Shaping a minibinder to a helical surface of an ERAP1-like domain

An exposed patch of aromatic side chains poses a problem of fit: a binder must cover the rings closely enough to exclude water while accommodating the polar groups around them. The ERAP1-like C-terminal domain-containing protein of Adineta steineri presents such a patch, with phenylalanines and aliphatic residues on its helices, basic residues at the margin and a glycine-rich loop alongside. The structures and binding effects described here come from computation rather than measurement.

The target sequence is: MYSQDNVRMQDAYIGFGGCASSRVGRDIVWRFLQKNWIKLVERFSENSRFLIVFVESCLSNFVDEKIASQIQSFFDSANISTVTRAVKQVVETIHMRSRVLKRDSKAIEEYFKEK

The starting binder, of 94 residues, is: SKEAREAREVGRLAAEMARELRKEDPNASEDQVDQLVAAFLMIYGLLKFSGKLSLSYMEKLAKILADIADFSPIQKRLLIKYGKKMLKVIKKYH

The predicted pose of the binder on its target:
Amino acid sequence: MYSQDNVRMQDAYIGFGGCASSRVGRDIVWRFLQKNWIKLVERFSENSRFLIVFVESCLSNFVDEKIASQIQSFFDSANISTVTRAVKQVVETIHMRSRVLKRDSKAIEEYFKEK
Amino acid sequence: SKEAREAREVGRLAAEMARELRKEDPNASEDQVDQLVAAFLMIYGLLKFSGKLSLSYMEKLAKILADIADFSPIQKRLLIKYGKKMLKVIKKYH
């Protein structure tokens, strides 16, 4: 699905998406980001694009709205302007994934009830 | 797809690396294992994002992340060892 990014950037994100598609990988990377965020910002300050890539690619595959709230709260308190838009997009993406998952789960339930 | 096969091989390498850390450092905490795996996965993403598939660049990223996360010498060595294997996997599917 290439709908929102330019095609070339989507190719660059495939690696992140693959690693972050597993629940264990997502949780481990999220904990790493939280623990090391200040040092990451310091080390990548001249290359803020990598911080945006980390936020978008590592966190967008979550489907739990509780996690989306945790992400928003963490970055609000961290107050780093370079990633503010990326965080907003991640939170919106997780919300949409959660709605789709709930809708699909309901449809599967209804199908098996009719058996 | 090529991308799914690549990611599975990289995931297998991450599991091998975690197992080797536990063997070489029986006192390693689960957090130390998880932090090592996280750094490994972040290097994977950065290599794919940048397209810069050189050993020196991978080693530079590994050293930066190891310093940020205050890795032990064993964690740092394993990150570089498995980063080399990961680079070969990425090049295989490139």

In the starting model, binder helix 2 lies across target I28, V29, F32, F50 and F54. Helix 3 meets target F32 and the stretch from N36 to F44, while helix 1 reaches the loop around target I14. Every change is made in the binder, and each candidate is compared with the baseline, the best design up to that point.

The first candidate, I68→Y, sends computed binding sharply down. In helix 3, the isoleucine sits among target N36, K39, L40 and R43. With tyrosine, the binder cannot be placed reliably, so its contacts are unknown. A plausible inference is that this space is too tight for a long, rigid ring.

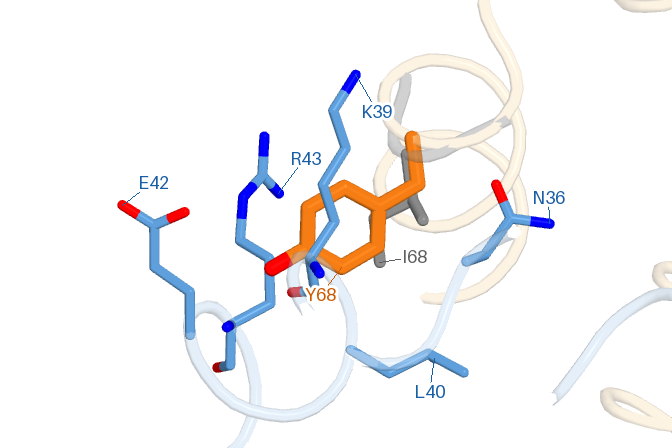
I68→Y is overlaid on the earlier pose near target N36, K39, L40 and R43, with the old side chain gray, the new one orange and target residues blue. Dashes in these pictures mark polar contacts in a single prediction; the text counts only contacts that most of the models share.

With E3→V + Q35→A + Y57→F, computed binding stays about level. Position 3 in helix 1 trades target I14 for D11, and position 57 in helix 3 grazes target R43 instead of F50. In helix 2, alanine gives up the glutamine's contact with target F32 and hydrogen bond to N36. The binder shifts and loses its salt bridges to target R31 and K35, though new contacts with target I14 and V24 may compensate.

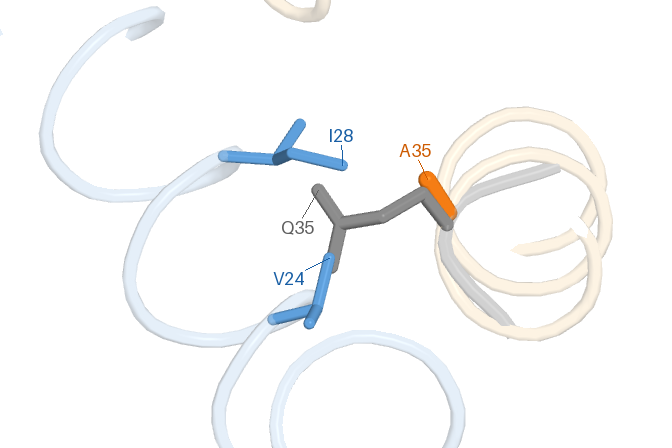
Q35→A is shown near target V24 and I28, with the old binder overlaid on the new pose.

The calculation is indifferent to A7→Q. Both side chains rest against target G18, so the longer, polar residue in helix 1 finds no additional partner.

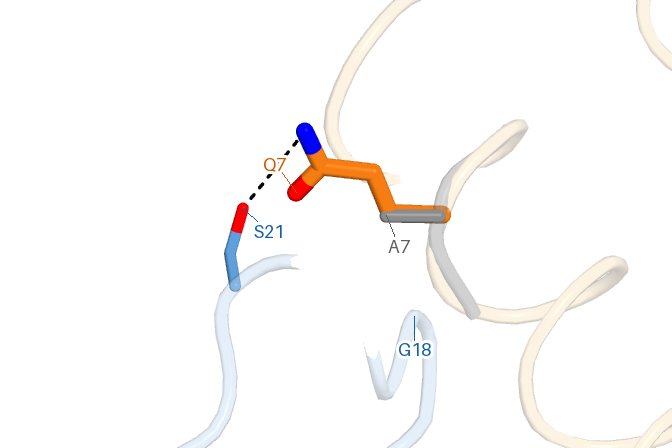
A7→Q is shown near target G18 and S21, with the old binder overlaid on the new pose.

K48→V leaves computed binding essentially unchanged. Valine keeps the lysine's contact between helix 2 and target G15, which suggests that the positive charge contributes little.

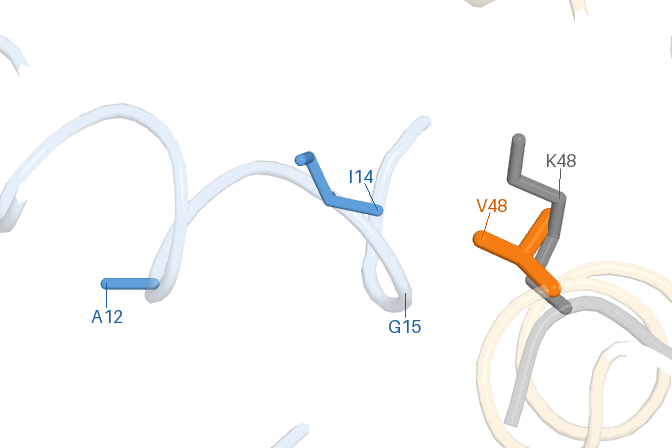
K48→V is shown beside target A12, I14 and G15.

Removing that side chain altogether, K48→G, is neither favored nor disfavored by the calculation. The contact with target G15 disappears, while binder R8 picks up target I14. Position 48 appears dispensable for this interface.

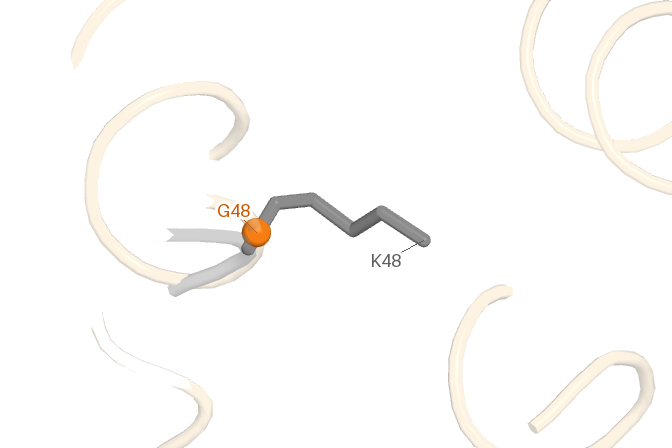
K48→G is shown with the old binder overlaid on the new pose and no target residue close enough to draw.

For E3→P + Y57→M + I68→A, computed binding goes up, and this candidate becomes the baseline. Proline leaves target I14, and methionine loses the tyrosine's faint contact with target F50. Alanine at 68 still touches target K39 and L40, but no longer N36 or R43. Meanwhile, binder L61 reaches target F44 and binder F71 reaches target F32. A smaller residue at 68 may let helix 3 settle against these rings, consistent with the tyrosine result, but the credit cannot be divided among the three changes.

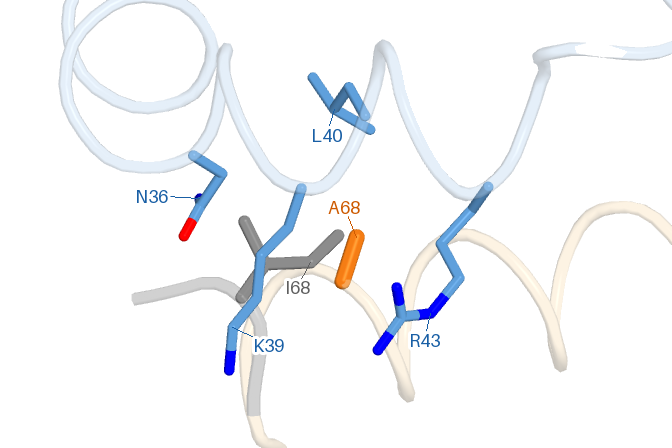
I68→A is shown among target N36, K39, L40 and R43.

On this baseline, A7→L makes no appreciable difference to computed binding. Alanine only brushes target I14 and G17, whereas leucine lies against G17. As with glutamine, extra bulk seems to gain little against a glycine-rich loop.

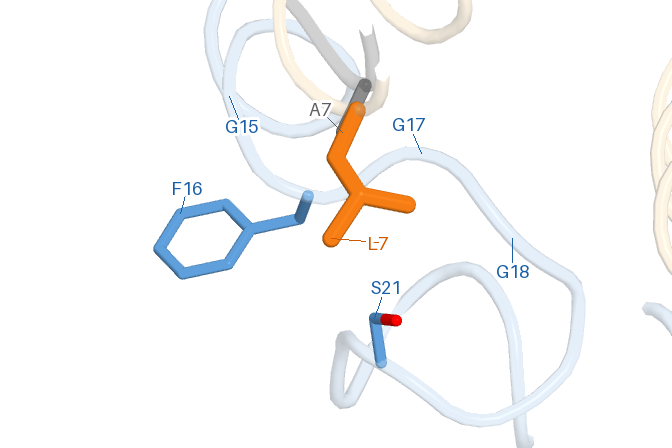
A7→L is shown beside target G15, F16, G17, G18 and S21.

The combination A15→V + E30→L + A69→L is strongly disfavored by the calculation. Beforehand, A15 in helix 1 touches target Q10 and Y13, E30 in helix 2 has no regular partner, and A69 in helix 3 meets target F32. The candidate yields no trustworthy arrangement of the complex. Enlarging either contacting alanine could force the surfaces apart, although neither change is tested alone.

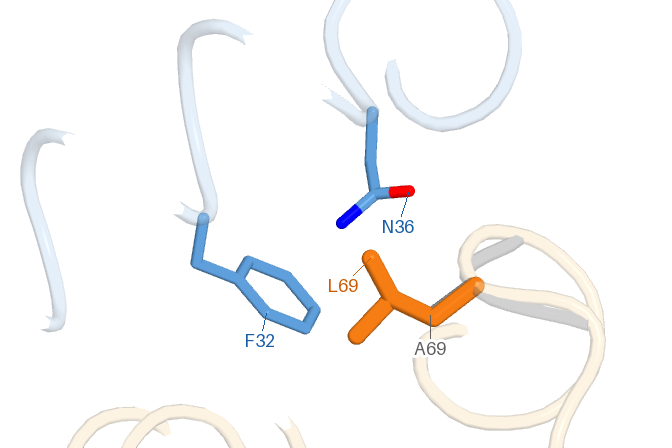
A69→L is overlaid on the earlier pose beside target F32 and N36.

Computed binding holds roughly steady with L41→P + F49→E + L61→F. Proline in helix 2 retains target C19 but loses V29, and position 61 exchanges target F44 for a glancing contact with F50. Glutamate at 49 keeps target V53, adds F50 and forms a salt bridge with target R49. That ion pair may offset the losses in a shifted pose, which also separates binder A39 from target F32.

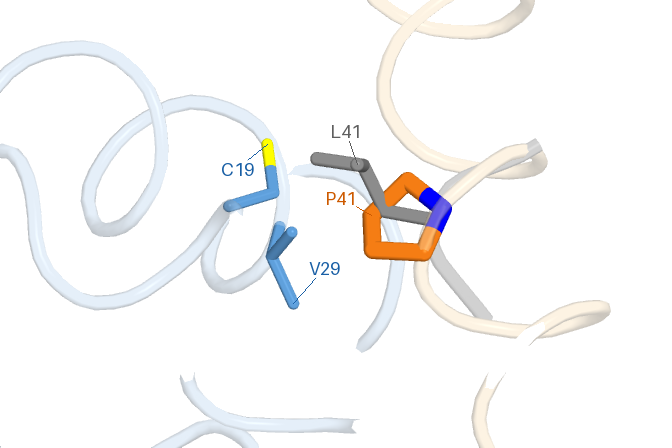
L41→P is shown near target C19 and V29, with the old binder overlaid on the new pose.

R8→T has a negligible effect on computed binding. Neither residue makes lasting contact with the target in this comparison, so removing the charge from helix 1 disturbs no evident interaction.

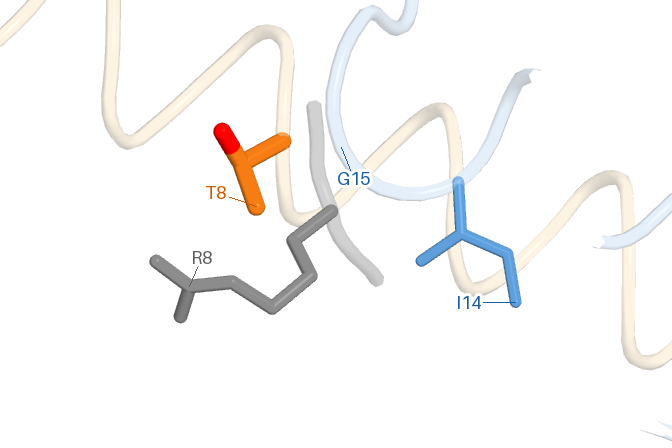
R8→T is shown near target I14 and G15.

The calculation favors F49→V, which is carried forward into the baseline. Both residues touch target V53 from helix 2, so the contacts do not explain the gain. A compact aliphatic group may simply fit beside that valine more easily than a ring.

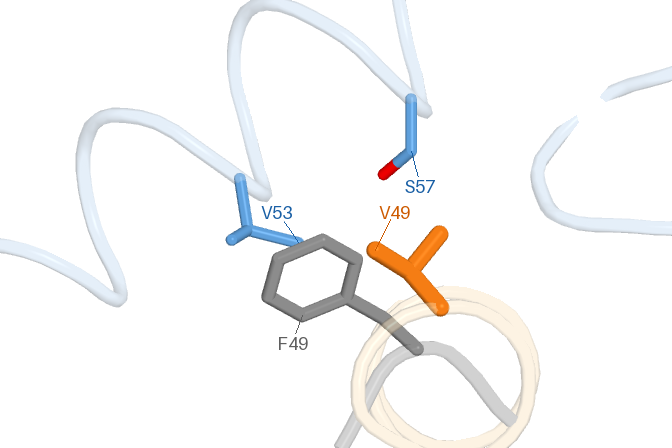
F49→V is shown beside target V53 and S57.

With L46→I + V49→F + L65→F, computed binding drops steeply. Isoleucine in helix 2 keeps target F50 and F54 but loses V53. The restored phenylalanine at 49 spreads onto target M9, A12 and F50, and the one at 65 in helix 3 adds target L40 to F32, F44 and F54. However, the binder shifts, breaking contacts with target Y13 and V29. The larger rings may displace it, and reversing the favored change at 49 probably contributes, but the individual costs are unresolved.

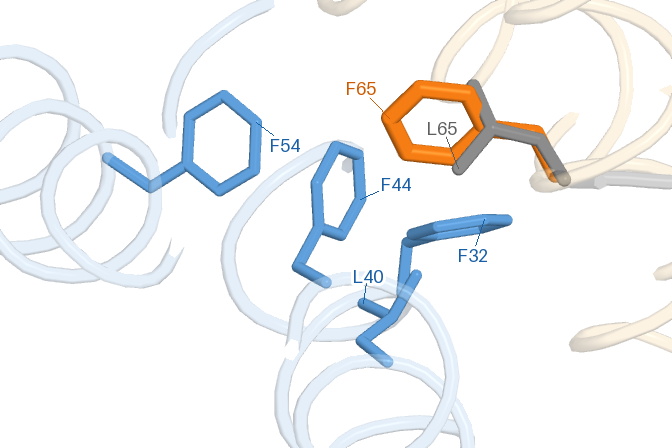
L65→F is shown among target F32, L40, F44 and F54, with the old binder overlaid on the new pose.

L46→F + M57→T + D67→W comes out about even in the calculation. Phenylalanine preserves the leucine's contacts with target F50, V53 and F54, and position 57 remains unengaged. In helix 3, tryptophan replaces the salt bridge to target R43 with nonbonded contact against K39 and R43 and a backbone hydrogen bond to K39. Contacts gained with target G25, S57 and C58 may balance those lost with L33 and F44.

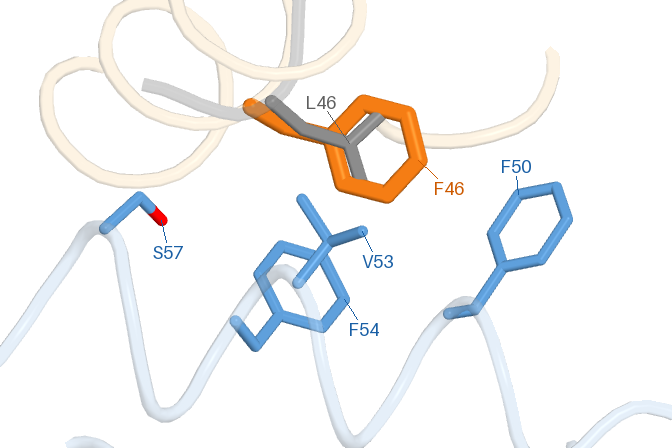
L46→F is shown beside target F50, V53, F54 and S57.

After V10→S, computed binding is much as before. Neither side chain in helix 1 engages the target consistently, and a new contact between binder L41 and target G25 brings no detectable benefit.

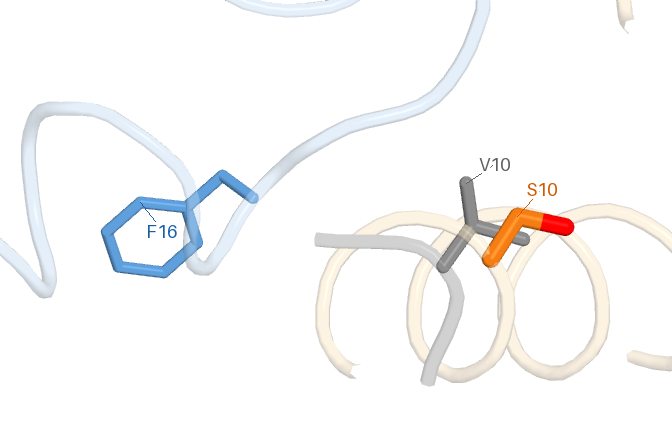
V10→S is shown near target F16.

A14→G likewise leaves computed binding about where it was. Deleting this methyl group from helix 1 removes its contact with target Y13. Binder V37 also leaves that tyrosine as the pose adjusts, while binder L61 gains target F50. Covering Y13 thus seems negotiable.

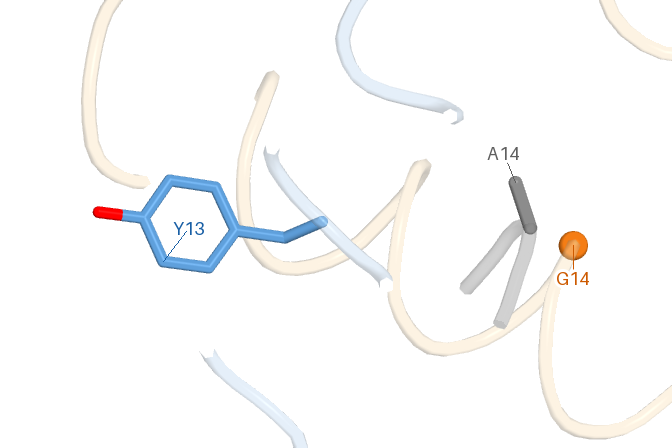
A14→G is shown beside target Y13.

The calculation heavily disfavors D34→Y + V37→L + M42→Y, all in helix 2. Position 34 keeps target I28 and adds M9, but forfeits the salt bridge to R31. Leucine at 37 adds target F16 to Y13. Methionine at 42 spans target V29, F32, L33 and F54, whereas tyrosine retains only F54 and hydrogen-bonds to the backbone of F50. Binder L46 and L65 lose target F54, and binder F71 loses target F32. A rigid ring replacing a flexible chain may disrupt this central cluster, though the other changes could share the cost.

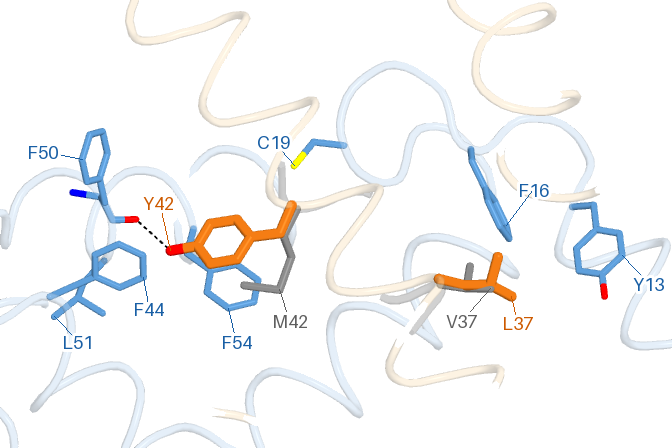
M42→Y and V37→L are shown among target Y13, F16, C19, F44, F50, L51 and F54.

Q35→V makes computed binding go down. Valine still touches target F32 but cannot form the hydrogen bond to N36. The binder shifts, gaining contacts with target G15 and C19 while losing others with Y13 and L40. Because the earlier candidate with alanine here held level, the missing bond may be only part of the explanation; valine's branched shape, less suited to a helix, could also matter.

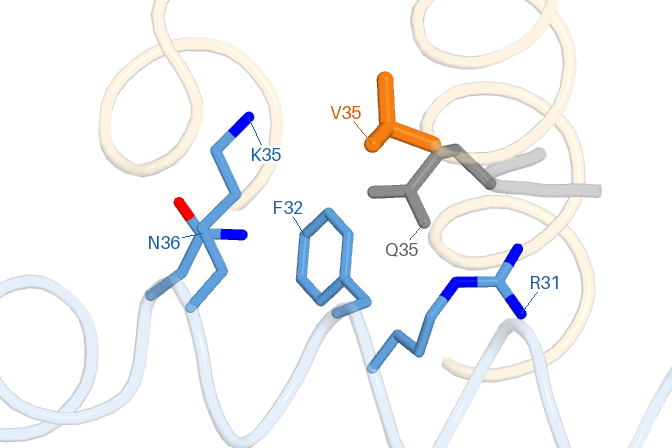
Q35→V is shown beside target R31, F32, K35 and N36.

A39→K + M42→Q + L65→Y produces a large fall in computed binding. The original residues all touch target F32, and M42 and L65 also share target F54. In the candidate, the binder lies in a different position: lysine has no stable partner, glutamine skims target S60 and R97, and tyrosine skims target M96. Charged and polar groups probably cost too much to bury on the aromatic patch, although no single change can be blamed.

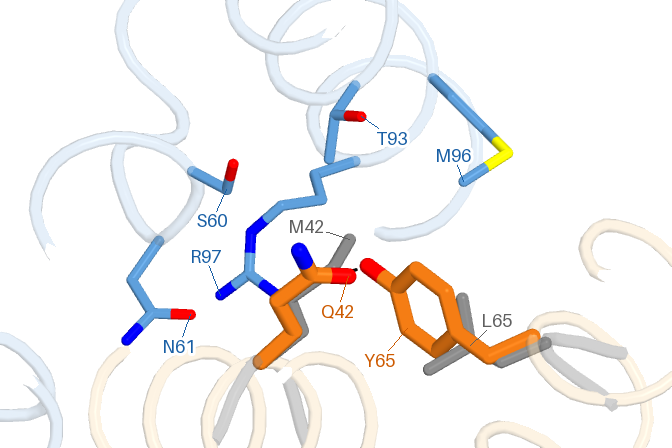
M42→Q and L65→Y are shown near target S60, N61, T93, M96 and R97, with the old binder overlaid on the new pose.

The best design overall carries E3→P + Y57→M + I68→A together with F49→V. Its computed binding is far above that of the starting binder, and its interface is predicted with confidence.

Its sequence is: SKPAREAREVGRLAAEMARELRKEDPNASEDQVDQLVAAFLMIYGLLKVSGKLSLSMMEKLAKILADAADFSPIQKRLLIKYGKKMLKVIKKYH

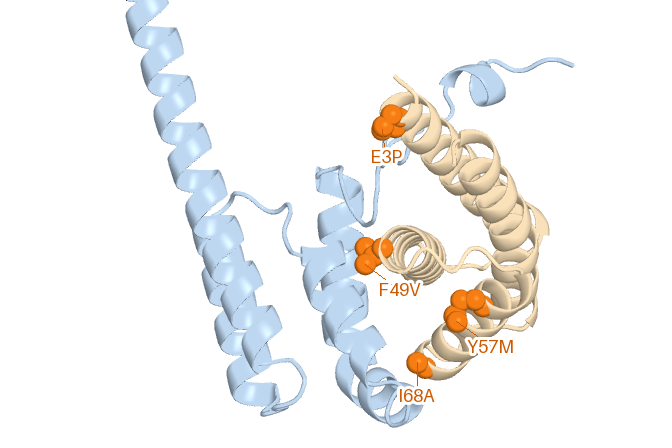
The final complex is shown with the target pale blue, the binder pale orange and the side chains that differ from the start as orange spheres.

The predictions favor a closely fitted, nonpolar cover for target F32, F44, F50 and F54. Binder M42 and L65 supply flexible hydrophobic chains at its center, supported by L46, L61 and F71, while A38, A39 and A69 allow a close approach to target F32. Compact residues are preferred at binder 49, where valine meets target V53, and apparently at 68, where alanine meets target K39 and L40. At the rim, glutamine at binder 35 reaches target N36, and binder D31, D34 and D67 pair with target K35, R31 and R43, respectively, although some neutral candidates do without these salt bridges. Binder positions 7, 8, 10, 14 and 48 tolerate the changes tried. The calculations argue against tyrosine at binder 68 and valine at 35 and, less directly because the changes came in groups, against rings at 42 or 65, added bulk at 69, and polar or charged side chains facing the aromatic center.